The target is a polyhydroxyalkanoic acid system protein from Gammaproteobacteria. Its site combines one face of a helix with a neighboring strand, and the binder is a 125-residue nanobody (VHH).

Target sequence: MAFRISLPGVTGALAGTGLHFLTAIQIESMSTIDIRSLHTLNHDAALIAADELAQDLAQKFAIDYGWDGDVIHFERPGVHGQIEVHDQRIEIRAHLGFLLIMLKPAIEQEIVRYLREHFGCDI

Starting nanobody sequence: QVQLQESGGGLVQAGGSLRLSCAASGGTSRIGTMGWFRQAPGKEREFVAASERSDDSTYYADSVRGRFTISRDNAKNTVYLEMNSLKPEDTAVYYCAAAVGRYGFYFEKRFYIFWGQGTQVTVSS

This is the structural model for those sequences.
Amino acid sequence: MAFRISLPGVTGALAGTGLHFLTAIQIESMSTIDIRSLHTLNHDAALIAADELAQDLAQKFAIDYGWDGDVIHFERPGVHGQIEVHDQRIEIRAHLGFLLIMLKPAIEQEIVRYLREHFGCDI
Amino acid sequence: QVQLQESGGGLVQAGGSLRLSCAASGGTSRIGTMGWFRQAPGKEREFVAASERSDDSTYYADSVRGRFTISRDNAKNTVYLEMNSLKPEDTAVYYCAAAVGRYGFYFEKRFYIFWGQGTQVTVSS
């Protein structure tokens, strides 16, 4: 088994069976949270659990929220987002302003933890 | 499944009284706030009264204060709205609403997760 690493100026990055990695530069949304998953709750239990998640996020990150049908809307300066509660799926989307981007990992970790523990999500 | 069932609506003459009931059933252990809203034809749904289980607080819209009394029976998971000195402007569909509970937001419909189907109250001149 042979490995080849190539670092030519133009193409960079080695490919093949080797341990060299070819990395494509991807434009990631640094300001967006977008989490979608199936859940295992009945609908009413999912609505209650979503409200409890929203209260936890509101307390931890000083965010206001309210319901419109089966959707929670979040608001504060620099955060706009929503939680959509479907019969078998939950969708969470948030847009973070530039100065609040550093909160993204903490918010995502809290959402993912809560979804695993209380919604039965496999994420 | 959480269900809210209103009863006690009807037709009454001005100056009369009615008592509305809202029985909650299903997974109600996490429900901390129950309240009443009303909607007249062509108007937005508006807050009437709310009861908070955790501290026994009650809240009223200014338009009904002194005439309406909200109470609850925790053993039956039921809230009541006693409406006295009714006026024609009290004519509306009355809705029961329930929420997990978040202090300070009881007057906003966006605070509430579950809603009943409504009961008609008509106050004639």

The target's helix contributes D44, L47, I48, D51, E52, Q55 and A58, a loop contributes I63, and the strand contributes D64, Y65, G66 and W67. Numbering is sequential along each chain and follows no antibody scheme. All structures and outcomes here are computed predictions, not assay results. Each mutant is made from, and compared with, the parent sequence, meaning the best design so far.

The first mutant changes V to L at position 100 in CDR3, where valine rests against the target's I48 and D51. Our model suggests that this mutation greatly hinders recognition of the target. No reliable pose emerges. The space against the helix may be too tight for a side chain longer than valine.

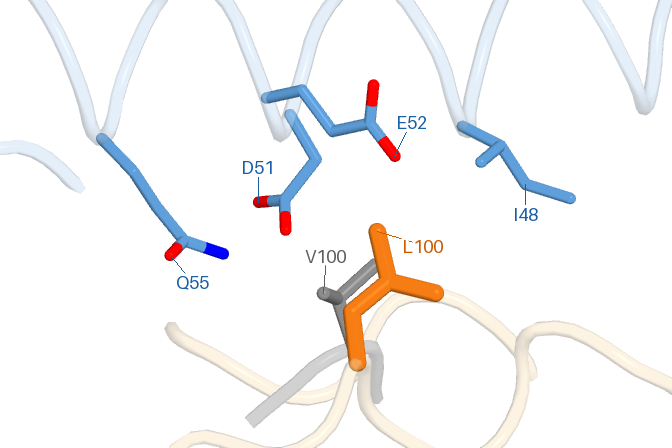
V to L at position 100, with the old side chain in gray, the new one in orange, and target residues I48, D51, E52 and Q55 in blue. Throughout, dashed lines are the polar contacts of just the one model drawn; the discussion ignores those that don't recur across predictions.

F to P at position 105 replaces a CDR3 residue that only grazes the target's D64. This mutant's predicted affinity sinks far below that of the parent sequence, and its placement is uncertain. So slight a contact does not explain the loss, though proline may restrict the backbone enough to distort the loop.

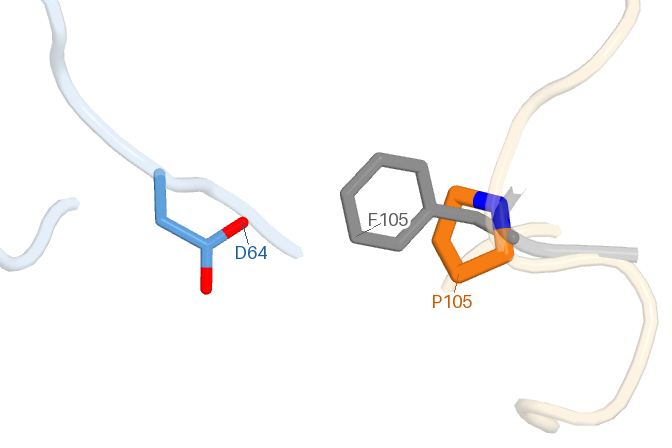
F to P at position 105, overlaid on the parent's pose, with target residue D64.

In CDR1, R30 lies against the target's I48 and forms a salt bridge with its E52. What is modeled in this case is R to I at position 30, and it appears to impair binding severely. The complex has no dependable arrangement. Isoleucine could offer nonpolar contact, but it probably lacks the reach and charge needed to pair with the glutamate.

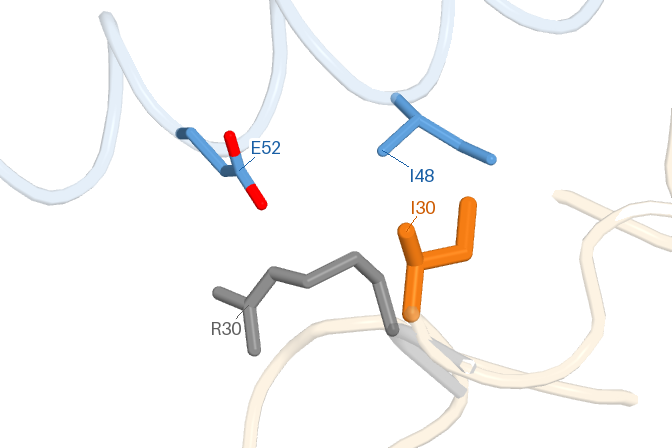
R to I at position 30, overlaid on the parent's pose, with target residues I48 and E52.

R to Y at position 110 alters the part of CDR3 that follows the target's strand. There the arginine forms a salt bridge with D64, hydrogen bonds to the backbone of Y65, rests on G66 and pairs backbone to backbone with W67. Bearing this mutation, the binder is predicted to bind much less strongly. It cannot be placed with confidence, plausibly because a rigid, neutral ring cannot replace a flexible cation beside aspartate.

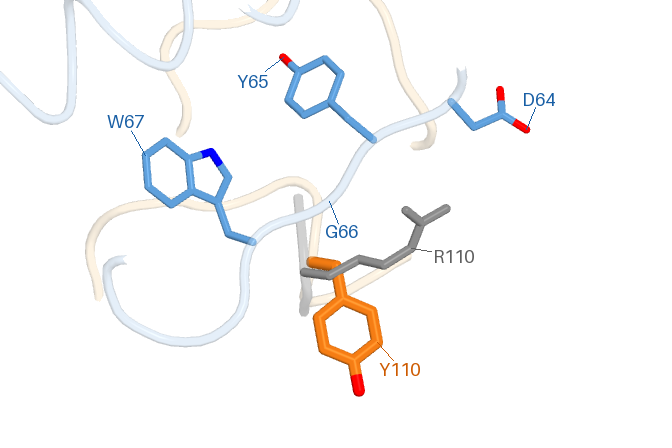
R to Y at position 110, with target residues D64, Y65, G66 and W67.

F to Y at position 114 adds a hydroxyl to a CDR3 ring that sits against the target's D44, L47 and I48. Against the parent sequence, the mutant loses heavily on computed affinity. Its new contacts cannot be read reliably. The hydroxyl may crowd the helix or become buried without a hydrogen bond partner.

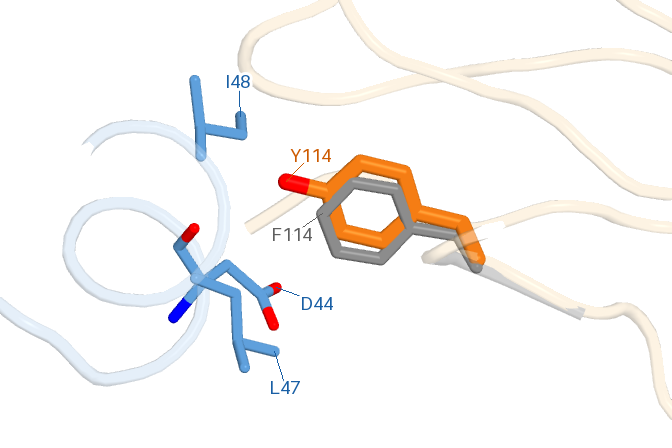
F to Y at position 114, overlaid on the parent's pose, with target residues D44, L47 and I48.

F to K at position 114 exchanges the same ring, which touches the target's D44, L47 and I48, for a charged chain. In the model, this mutation strongly disfavors binding and leaves no clear pose. Any attraction to the aspartate probably fails to repay the cost of putting a charge beside the two hydrophobic residues.

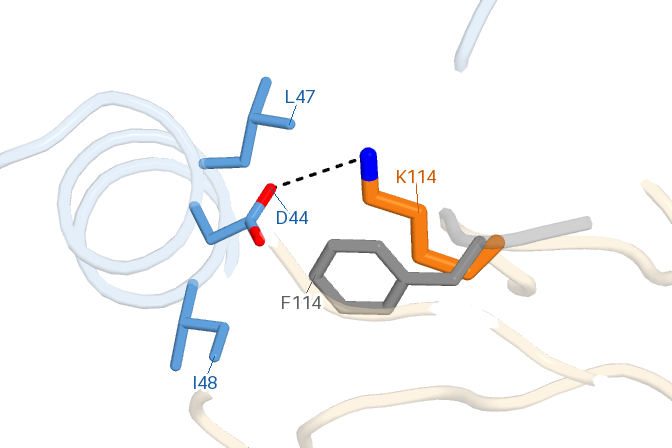
F to K at position 114, with target residues D44, L47 and I48.

F to L at position 114 offers that same helical patch a smaller, aliphatic side chain. Our model suggests that it sharply hinders recognition of the target, and the pose is again unresolved. Taken with tyrosine and lysine, this implies that the patch needs the size and flat shape of phenylalanine as well as its nonpolar character.

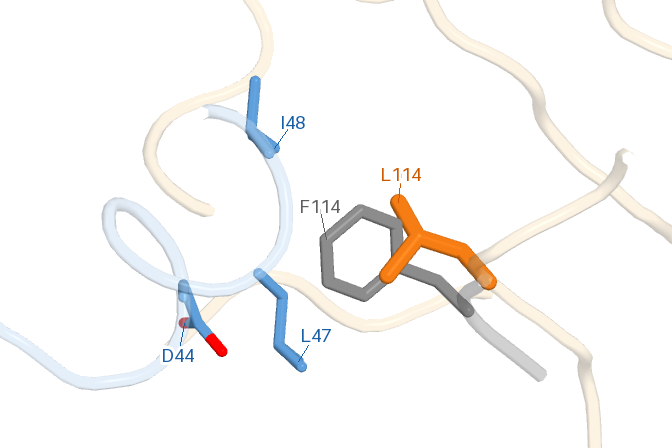
F to L at position 114, with target residues D44, L47 and I48.

R to K at position 110 puts an amine in place of the guanidinium group, on the residue that contacts the target's strand from D64 to W67. This mutant's predicted affinity stays about level with that of the parent sequence. Lysine keeps the salt bridge to D64, the contact with G66 and the backbone pairing with W67, but loses the hydrogen bond to the Y65 backbone. Charge therefore seems to matter more than that bond. The parent sequence retains arginine.

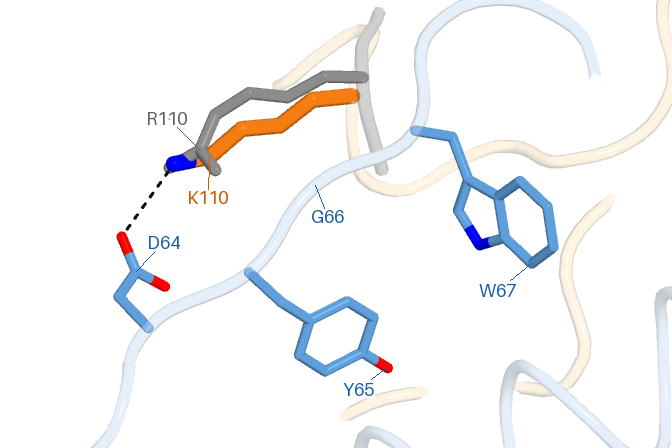
R to K at position 110, with target residues D64, Y65, G66 and W67.

The adjacent CDR3 residue, F111, only brushes the target's W67. Here F to L at position 111 is modeled, and it appears to impair binding greatly. No trustworthy pose results, and the faint original contact does not account for this. The aromatic ring may help support the shape of CDR3.

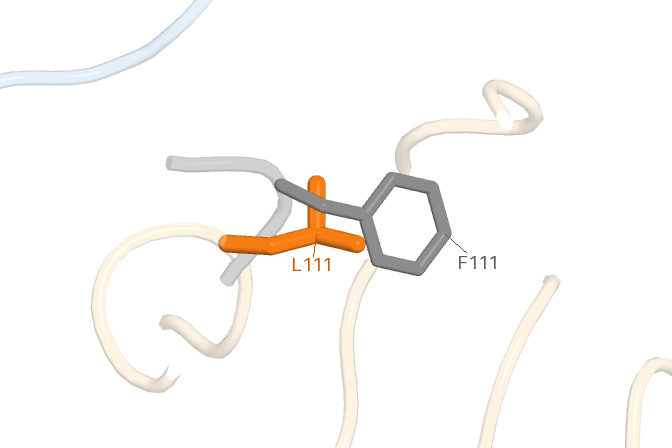
F to L at position 111, with no target residue near enough to be drawn.

R to M at position 110 substitutes a long, neutral chain for the arginine that lies along the target's strand and pairs with its D64. With this mutation, the binder is expected to bind far less strongly. Its position on the target is uncertain. Since lysine is tolerated, the likely lesson is that length and flexibility do not suffice without positive charge.

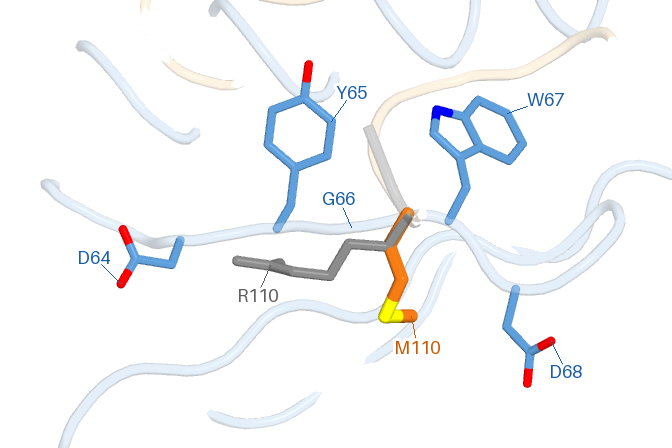
R to M at position 110, with target residues D64, Y65, G66, W67 and D68.

R to L at position 102 replaces a CDR3 arginine that leans on the target's Y65 and hydrogen bonds to its backbone. Against the parent sequence, the mutant loses on predicted affinity. Leucine makes no lasting contact with the target. Elsewhere, binder residues V2, F111 and I113 gain packing against the target's D44, Y65 and I48, respectively, while the binder's V100 loses contact with the target's D51. Leucine may give up the arginine's interactions while still occupying room in the loop.

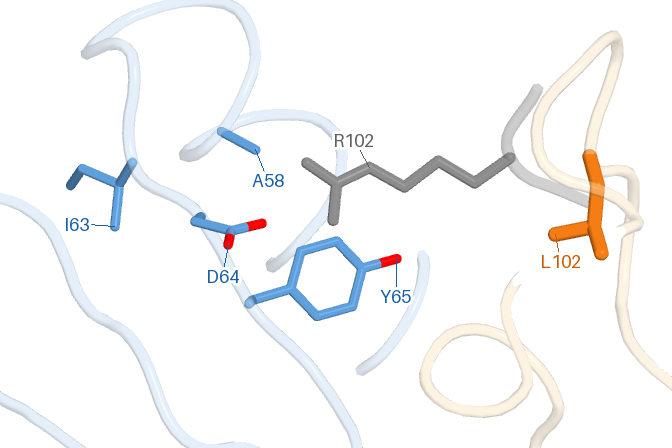
R to L at position 102, with target residues A58, I63, D64 and Y65.

R to F at position 102 puts an aromatic ring where the arginine meets the target's Y65. This mutation is computed to disfavor binding strongly. The model settles on no convincing pose, so there is no evidence that the two rings stack. A bulky, rigid side chain may be even harder to accommodate here than leucine.

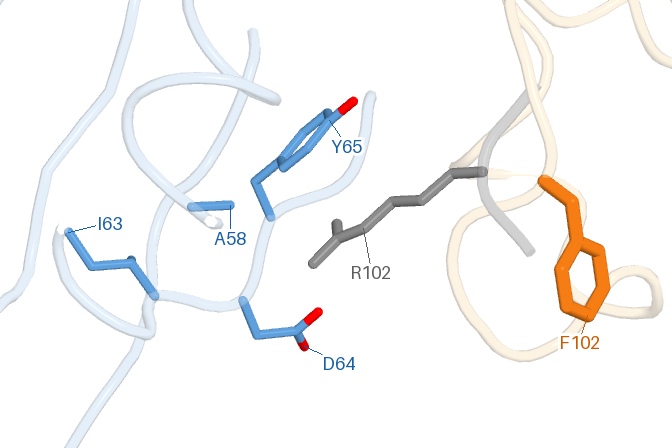
R to F at position 102, overlaid on the parent's pose, with target residues A58, I63, D64 and Y65.

R to S at position 110 leaves a short polar side chain where arginine spans the target's D64 to W67. Our model suggests that this greatly hinders recognition of the target, with no well-defined complex. Serine could in principle keep the backbone pairing, but like tyrosine and methionine it cannot form the salt bridge, which probably explains the loss.

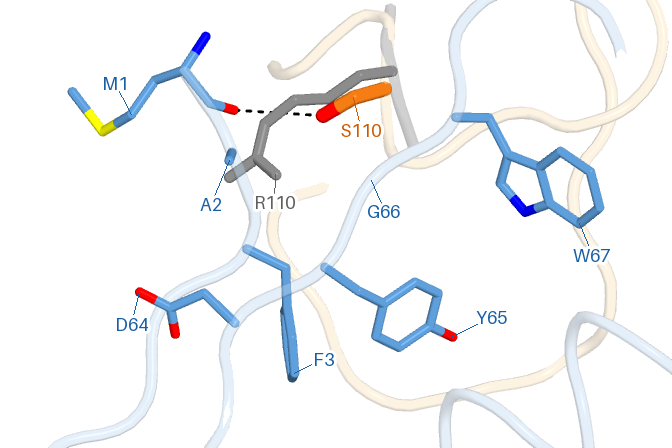
R to S at position 110, with target residues M1 to F3 and D64 to W67.

V to K at position 100 introduces a long cation where valine touches the target's I48 and D51. The mutant's modeled affinity falls far below that of the parent sequence, and no new contacts can be assigned. Although acidic target residues lie close by, lysine fares like leucine, which suggests that compact shape is what this position needs.

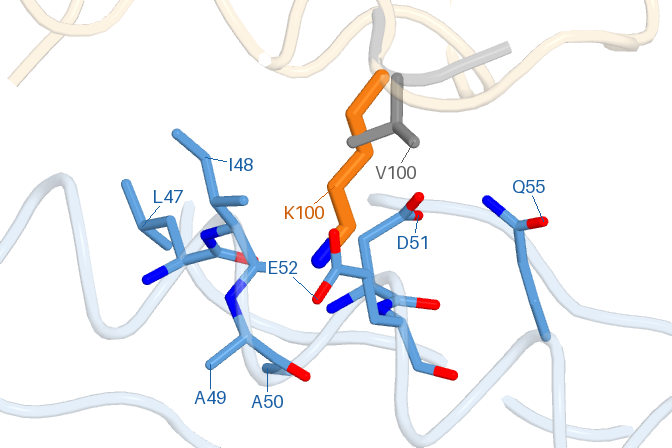
V to K at position 100, overlaid on the parent's pose, with target residues L47 to E52 and Q55.

R to G at position 102 removes the side chain that touches the target's Y65 and bonds to its backbone. When modeled, this mutation appears to enhance binding. Glycine has no persistent target contact itself, but the binder's Y103 now lies against the target's Q55 and Q59, and the binder's F111 against the target's Y65. The F111 contact also arises with leucine at 102, so it is unlikely to explain the gain alone. Glycine may supply room or backbone freedom, unavailable with the larger residues, that lets Y103 settle onto the target. This mutant becomes the parent sequence.

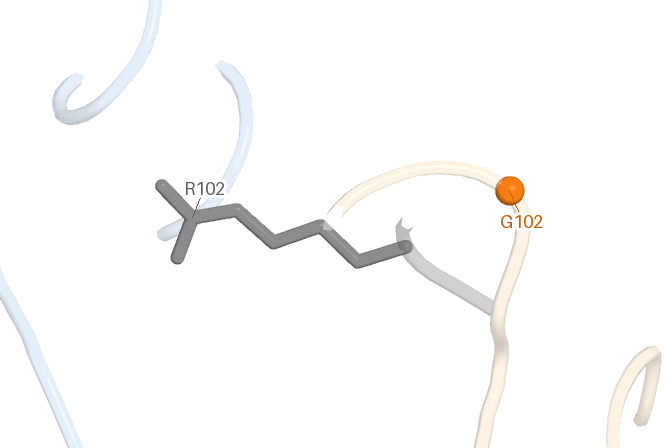
R to G at position 102, with the old binder overlaid on the new pose and no target residue near enough to be drawn.

F to Y at position 111 adds a hydroxyl to the ring that now rests on the target's Y65. Bearing this mutation, the binder is predicted to bind more strongly. Tyrosine keeps that packing and adds a hydrogen bond to the target's D64, while the binder's Y103 loses contact with the target's Q59. The likely advantage is a new polar interaction from a residue that, unlike leucine, preserves the ring. The mutation joins G102 in the parent sequence.

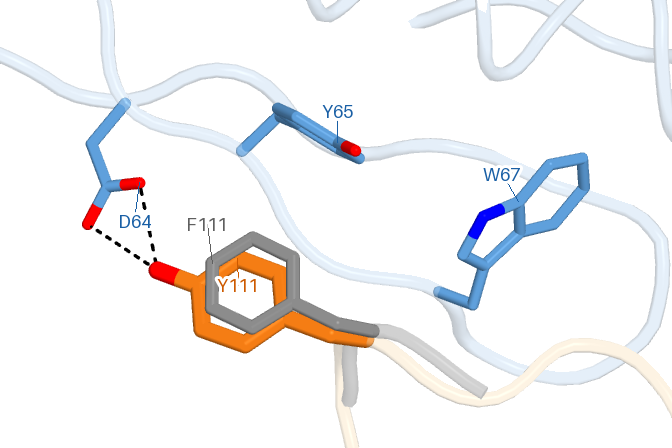
F to Y at position 111, with target residues D64, Y65 and W67.

G to W at position 104 places a large ring system at a CDR3 position with no stable target contact. Against the parent sequence, the mutant loses by a wide margin on predicted affinity. Tryptophan makes no stable contact either, so the contacts leave the result unexplained. The loop may depend on glycine's small size or flexibility here, and the mutation is not kept.

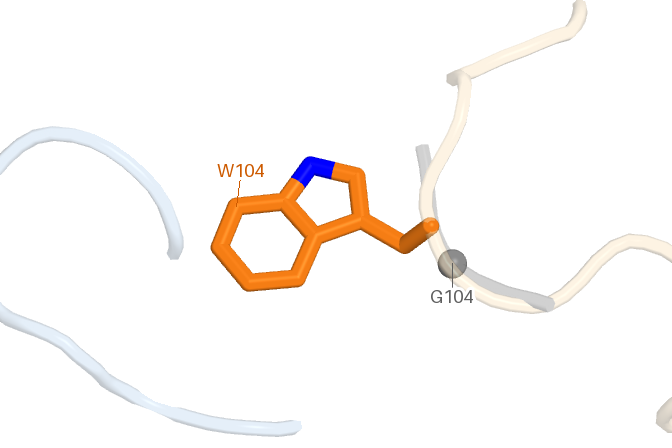
G to W at position 104, with no target residue near enough to be drawn.

The best design overall carries R to G at position 102 and F to Y at position 111. It is predicted to bind far better than the starting nanobody, with moderate confidence in the modeled interface.

Final sequence: QVQLQESGGGLVQAGGSLRLSCAASGGTSRIGTMGWFRQAPGKEREFVAASERSDDSTYYADSVRGRFTISRDNAKNTVYLEMNSLKPEDTAVYYCAAAVGGYGFYFEKRYYIFWGQGTQVTVSS

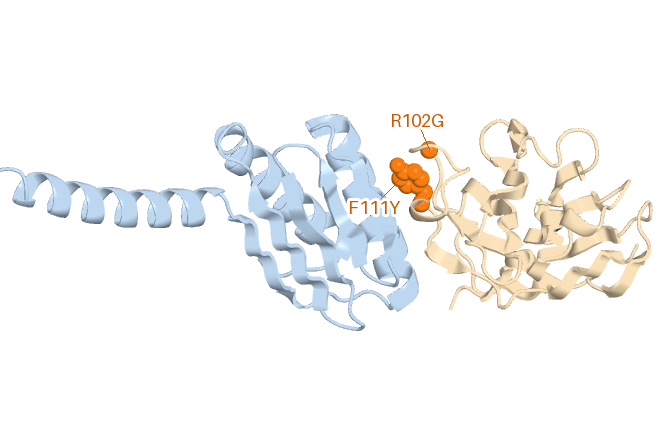
The whole final complex, with the target in pale blue, the binder in pale orange and the side chains that differ from the start as orange spheres.

Against this target, the predictions favor a binder that covers both helix and strand, mostly through CDR3. On the helix, they favor a compact valine at binder position 100 against I48 and D51, phenylalanine at 114 against D44, L47 and I48, and arginine at 30 to pair with E52. The binder's I113 bridges the target's L47, D51 and W67, its Q1 and V2 meet the target's D44, and its G101 backbone bonds to the target's Q55, although these binder positions are untested.

On the strand, the predictions favor a positive charge at binder position 110, either arginine or lysine, and tyrosine at 111, both engaging the target's D64. They also favor glycine at 102, next to the binder's Y103, which in the final design rests on the target's Q55, A58 and Y65 and hydrogen bonds to D64. They argue against longer side chains at 100, neutral ones at 110, bulky hydrophobic ones at 102 or 104, isoleucine at 30, proline at 105, leucine at 111, and even conservative replacements of the phenylalanine at 114.